Side-chain changes in a minibinder for a bacterial GIY-YIG domain-containing protein

The target, a bacterial GIY-YIG domain-containing protein: MFWVYILQCSDDSFYVGHSDDLQKRLYEHETGLFSTCYTFNKRPIQLVFTEQFESRENALARERQLKGWSRAKKIALINSDWDKLILLSKSYFNS

The starting minibinder, 87 residues long: HPKTEKEKVKEFAKYFAEVVNSIFGDIPKIAKFVKKKKAEFFKAGNYTPEAFEKFLEEVKKFVKKQTESYVDQFFNAFLKAFKKELQ

Backbone model:
Amino acid sequence: MFWVYILQCSDDSFYVGHSDDLQKRLYEHETGLFSTCYTFNKRPIQLVFTEQFESRENALARERQLKGWSRAKKIALINSDWDKLILLSKSYFNS
Amino acid sequence: HPKTEKEKVKEFAKYFAEVVNSIFGDIPKIAKFVKKKKAEFFKAGNYTPEAFEKFLEEVKKFVKKQTESYVDQFFNAFLKAFKKELQ
């Protein structure tokens, strides 16, 4: 089982990651176990989104995709605002 | 001249596929599945509301096999938008 997740950092930035052990990975982020990690100097962090996959390949692809999303799309996803997410993905109803 | 029902279905099917690919398309199996099913459901220009709803359902089922999350709520938003477009 694999997770893709989003953390909200103390500077309101978002970190996108994946893990096969979400609890362990969150502990590592929260405690600053790795001083070279993006989140090290941006603690406290908050888990704001998770998504599960049976395949590491799918989780890695999803992580890469979410990392490339605009801030507005990430916020829409985090807030479960499906209408907003759809509009941000294609401007069908804005034309 | 207002759009016919067939024209509305054709445009919405294109829109639906583009948005699904934008949200899920970097997952390789999903992009290929959407392309294949769009061609199958609308072969010979059969753009009916019934064909679109079956296409949407097949895409939803396949996406649910790839992830355990918000899929029903997301695809329900499309179904609502589609029905409004037909009015």

The site is mostly helical. One stretch of the target presents N58, R62 and Q65, another runs from L77 through W82 and I86 to K90, and a strand adds E51 and F53. The binder meets them with its first and fourth helices and two loops.

All structures and binding effects described here are computed predictions, and none has been measured. Each candidate is built from and compared with the working design, the best one so far.

1. What does F74I do in the binder's fourth helix, where F74 rests against target W82 and I86? It is predicted to be neutral, so F74 stays. Isoleucine reaches the same two residues, which suggests that an aromatic ring is not essential here.

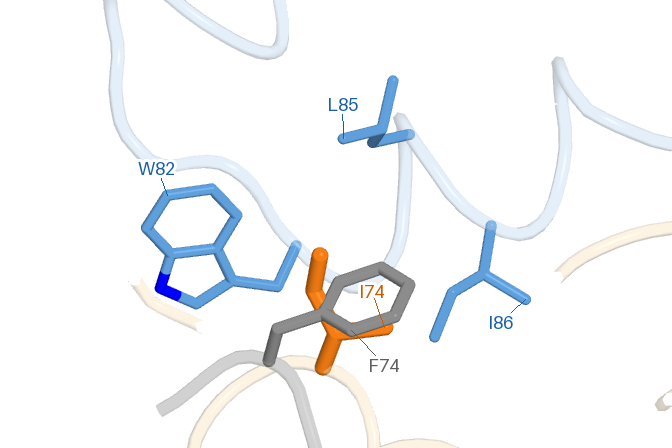
F74I beside target W82, L85 and I86, with the old side chain gray, the new one orange and target residues blue. Here and below, any dashes link polar atoms that lie close in one sampled model; the text counts only contacts that most of the models share.

2. How does D26F fare, replacing a loop aspartate that lies against target Q65? It ranks far better and becomes the working design. The phenylalanine keeps that contact and adds target F53, A61 and R62, probably covering nonpolar surface that a short, charged side chain suits poorly.

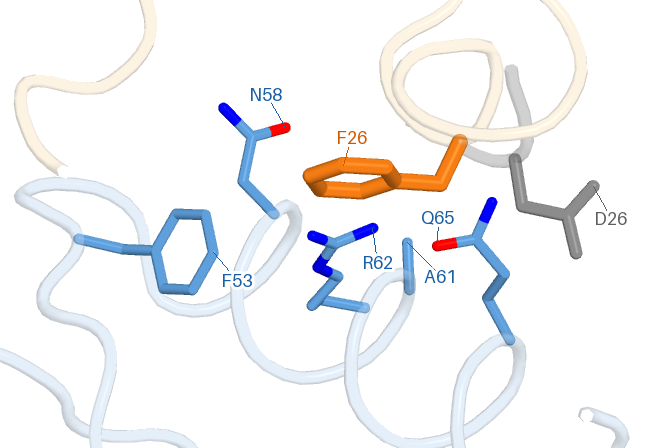
D26F among target F53, N58, A61, R62 and Q65.

3. What about V19H, at a first-helix valine touching target I86 and S89? This candidate is far less likely to bind, by the model, and is dropped. Histidine retains only the I86 contact, and its larger, polar ring may fit badly between the helices.

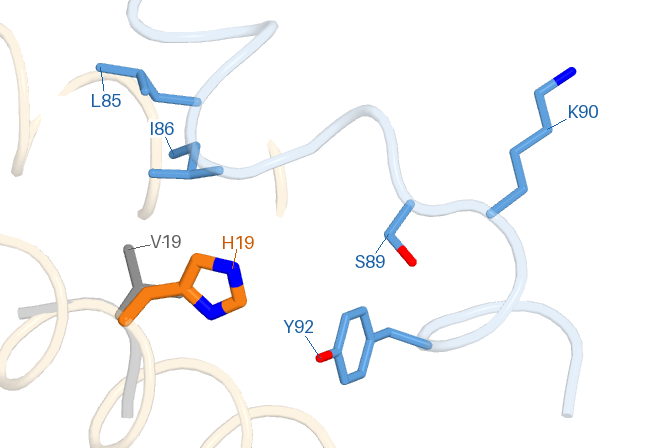
V19H near target I86, S89 and K90.

4. How does F74L compare, now that the binder's F74 touches only target I86? It is superior by the score and is kept. Leucine reaches target W82 as well as I86. Its branching may suit this surface better than isoleucine's, though that earlier candidate lacks F26, so the comparison is imperfect.

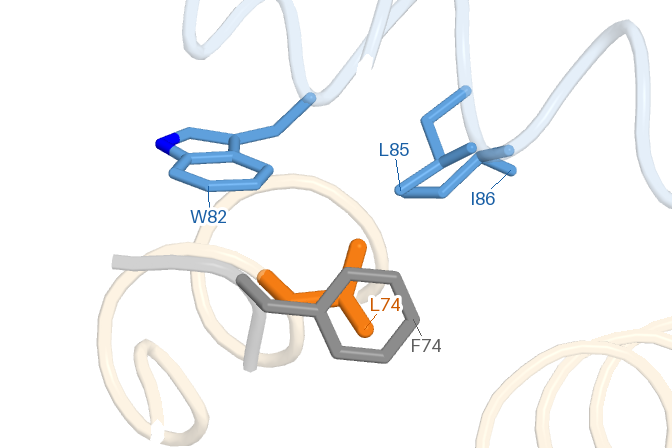
F74L with target W82, L85 and I86.

5. What follows from S69E, at a loop serine that just grazes target E51? The candidate ranks worse, and serine stays. Glutamate makes hardly any contact either, and placing its negative charge near that of E51 is a plausible cost.

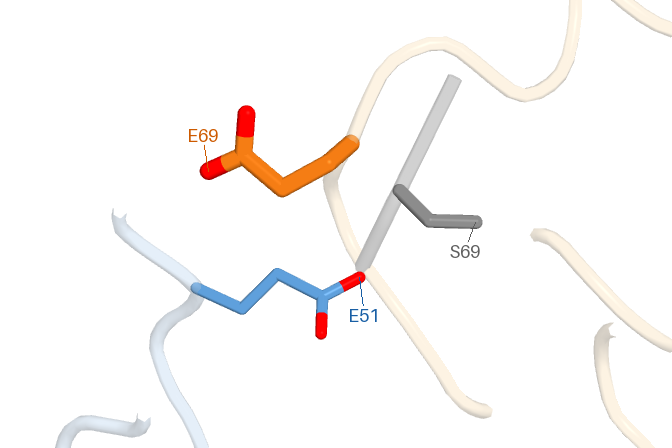
S69E next to target E51.

6. And S69L, at the same serine on the fringe of target E51? It ranks about the same and is not adopted. Leucine settles against target E51 and F53, but binder Q73 loses its hydrogen bond to target W82, so gains and losses may cancel.

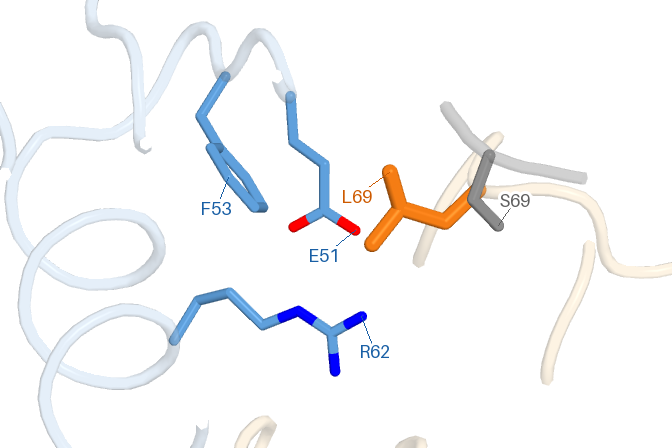
S69L with target E51, F53 and R62.

7. What happens with Q73Y, where the fourth-helix glutamine touches and hydrogen-bonds to target W82? The change is predicted to be deleterious and is set aside. Tyrosine keeps the contact without the bond, and its bulkier ring may sit awkwardly beside the tryptophan.

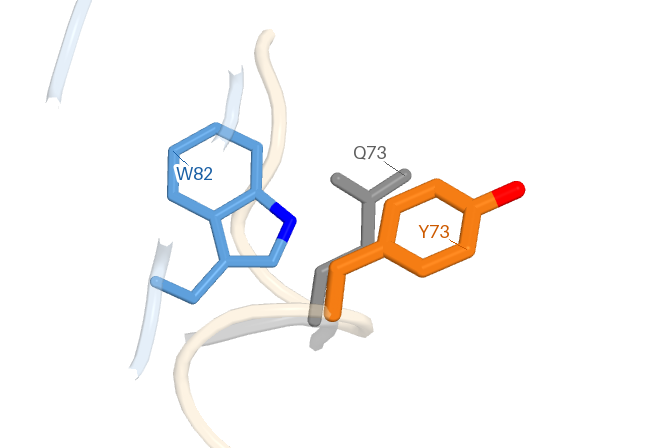
Q73Y beside target W82.

8. What is the effect of Y70I/F78Q? Binder Y70, in a loop, hydrogen-bonds to target R62 and leans on L77 and W82, while binder F78 meets target I86 from the fourth helix. The pair ranks far worse and is discarded. The model cannot place this binder reliably. Losing two aromatic side chains may be responsible, but their shares cannot be separated.

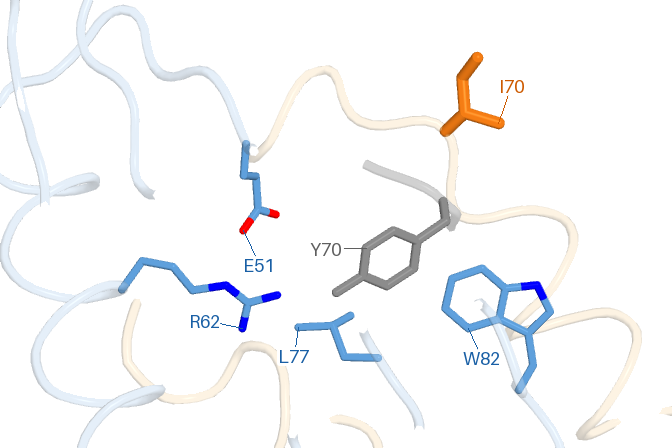
Y70I, with the variant laid onto the earlier design's pose, near target E51, R62, L77 and W82.

9. What does Y70S do alone, replacing that tyrosine against target R62, L77 and W82? It is far inferior by the score, so Y70 remains. Serine only brushes W82, and seems too short to fill the space or reach the arginine.

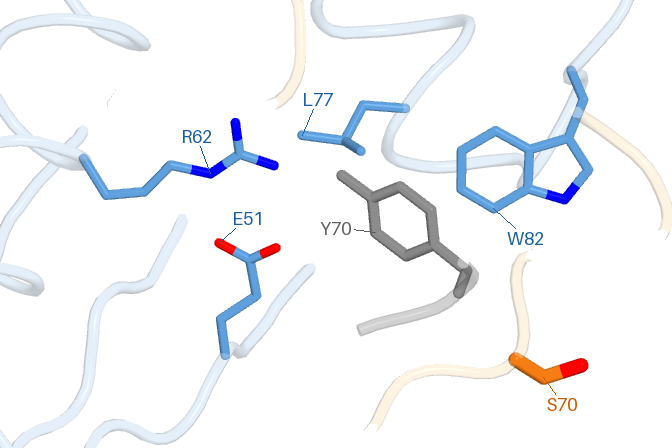
Y70S among target E51, R62, L77 and W82.

10. Where does Y15M/T67N land? In the binder, first-helix Y15 lies over target I86 and K90, and loop residue T67 skims target F53. The candidate is more likely to bind, by the model, and both changes carry forward. M15 keeps the K90 contact, and N67 hydrogen-bonds to target E51. Either change, or both, could supply the gain.

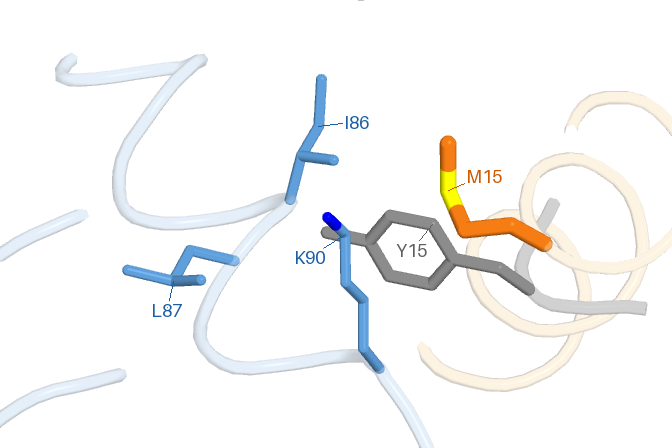
Y15M with target I86, L87 and K90.

11. How does Q73E fare, putting a charge where glutamine touches and hydrogen-bonds to target W82? It is level by the score, and Q73 stays. Glutamate preserves both interactions, as might be expected from its similar shape and its ability to accept a hydrogen bond.

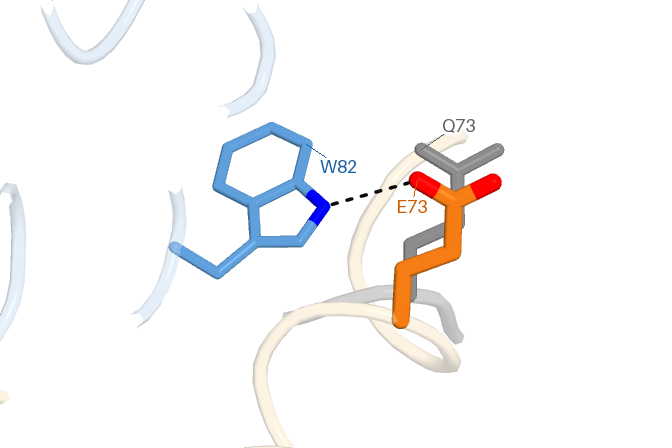
Q73E beside target W82.

12. What comes of I23N, at a first-helix isoleucine that touches target L85 and hydrogen-bonds through its backbone to target R62 and Q65? It is predicted to be beneficial and joins the working design. Asparagine keeps the R62 bond, meets target W69 and hydrogen-bonds to target S89, while binder E18 gains a bond to the backbone of target S91. A small amide appears to suit this partly polar spot.

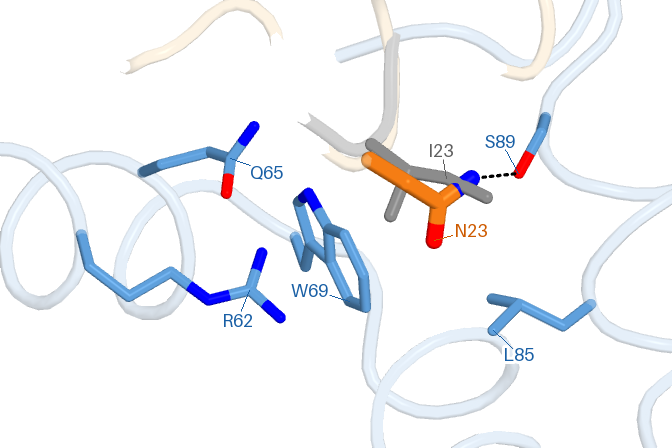
I23N among target R62, Q65, W69, L85 and S89.

13. What about N23E, replacing that asparagine beside target R62, W69 and S89? It ranks far worse, and N23 is retained. Glutamate keeps those partners and even adds a salt bridge to target K73, so its own contacts do not explain the result. Burying a charge may be costly, and contacts lapse elsewhere, including binder S22's bond to target N94.

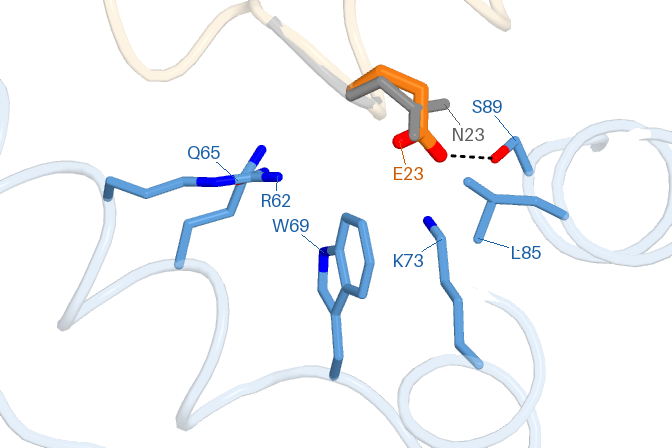
N23E with target R62, W69, K73 and S89.

14. What does N67K do, at a loop position now only faintly in contact with target E51 and F53? It is inferior by the score and is left behind. The binder shifts, with lysine scarcely reaching target E54. Binder E68 gains contacts, but binder S22 and S69 lose hydrogen bonds to target N94 and E51, which may be the cost.

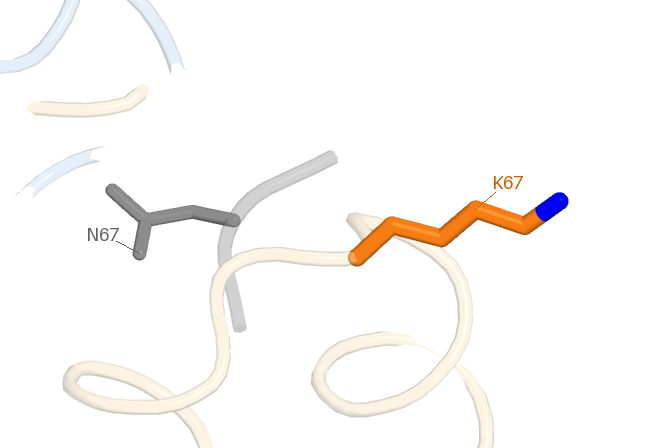
N67K, with the old binder laid onto the new pose and no target residue close enough to draw.

15. How does V19K compare with the valine nestled against target I86 and S89? It is predicted to be strongly deleterious, and valine stays. No dependable binding arrangement emerges. Taken with histidine, lysine suggests that this position has little tolerance for large, polar side chains.

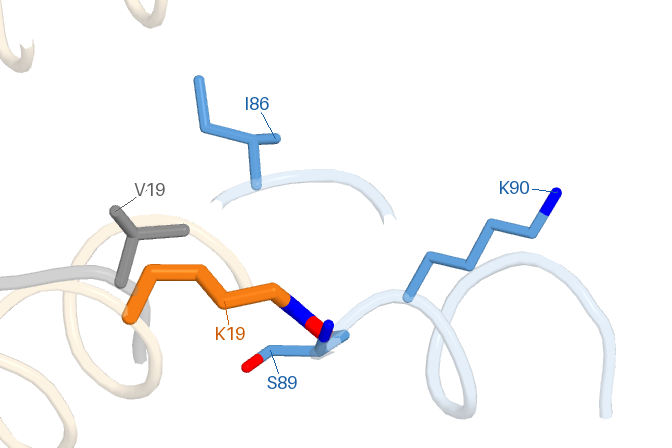
V19K near target I86, S89 and K90.

16. What happens with Y70W, where tyrosine hydrogen-bonds to target R62 and touches L77, W82 and L85? The candidate is less likely to bind, by the model, and is not kept. Tryptophan contacts all of these residues but makes no bond to R62, hinting that tyrosine's hydroxyl matters along with its ring.

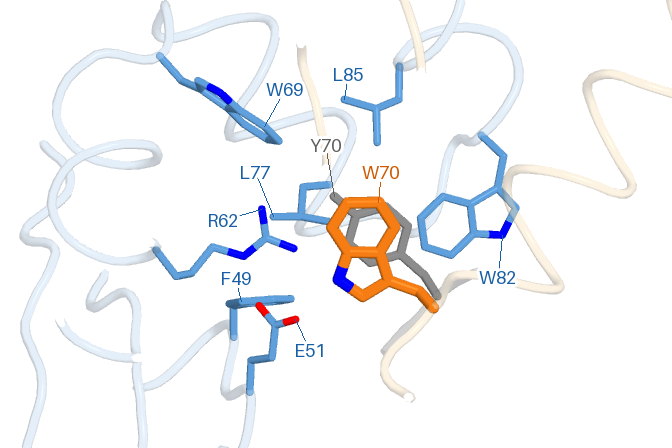
Y70W among target R62, L77, W82 and L85.

17. What of Y70N/Q73I, which replaces that same tyrosine and the glutamine resting on target W82? The pair ranks far worse and is dropped. The binder's placement is too uncertain to read contacts from. Other candidates make the loss of Y70 a likely cause, though I73 may contribute.

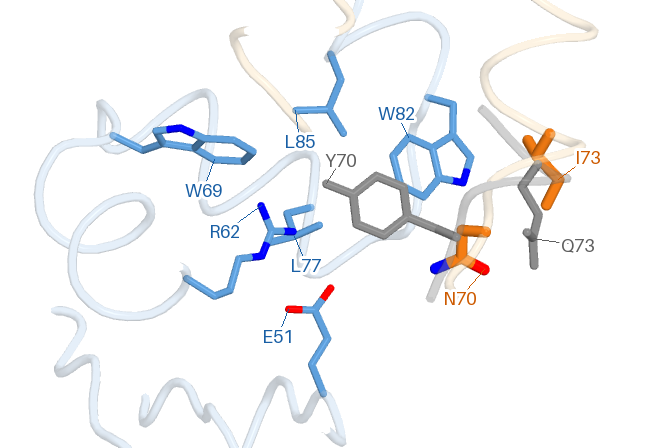
Y70N/Q73I near target R62, L77, W82 and L85.

18. What does M15Q do, where methionine lies along target K90? It is predicted to be neutral, so M15 remains. Glutamine keeps the contact and adds a hydrogen bond to K90, which may be worth little where water can compete for the lysine.

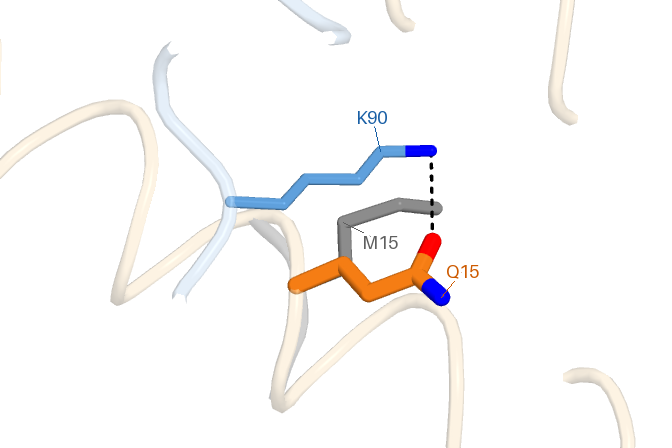
M15Q beside target K90.

The best design overall is candidate 12, which carries Y15M/I23N/D26F/T67N/F74L. It ranks far better than the start, and its interface is predicted with confidence.

Its sequence: HPKTEKEKVKEFAKMFAEVVNSNFGFIPKIAKFVKKKKAEFFKAGNYTPEAFEKFLEEVKKFVKKQNESYVDQLFNAFLKAFKKELQ

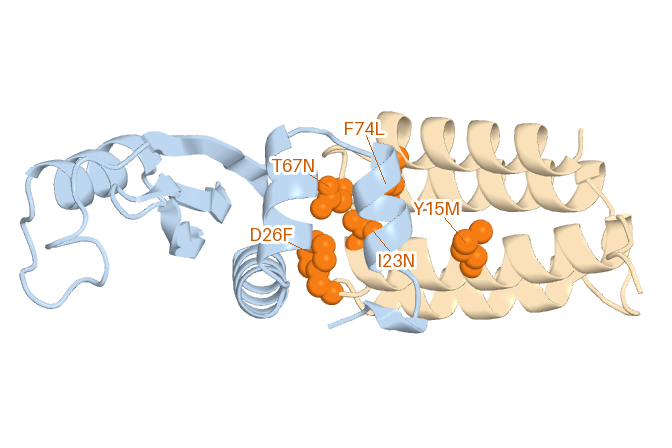
The whole final complex, with the target pale blue, the binder pale orange and side chains that differ from the start as orange spheres.

The predictions favor a binder with aromatic residues in both loops: phenylalanine at 26 across target F53, A61 and R62, and tyrosine at 70, bonded to target R62 with its ring against L77, W82 and L85. On the binder's helices, they favor compact hydrophobic side chains facing target I86, namely valine at 19 and leucine at 74, and a neutral asparagine at 23 to reach target S89.

Binder position 15 accepts methionine or glutamine, and 73 accepts glutamine or glutamate. Binder F78 also touches target I86, but its individual worth is untested. The predictions argue against replacing the binder's Y70, and against large polar residues at 19, glutamate at 23 or 69, lysine at 67 and tyrosine at 73.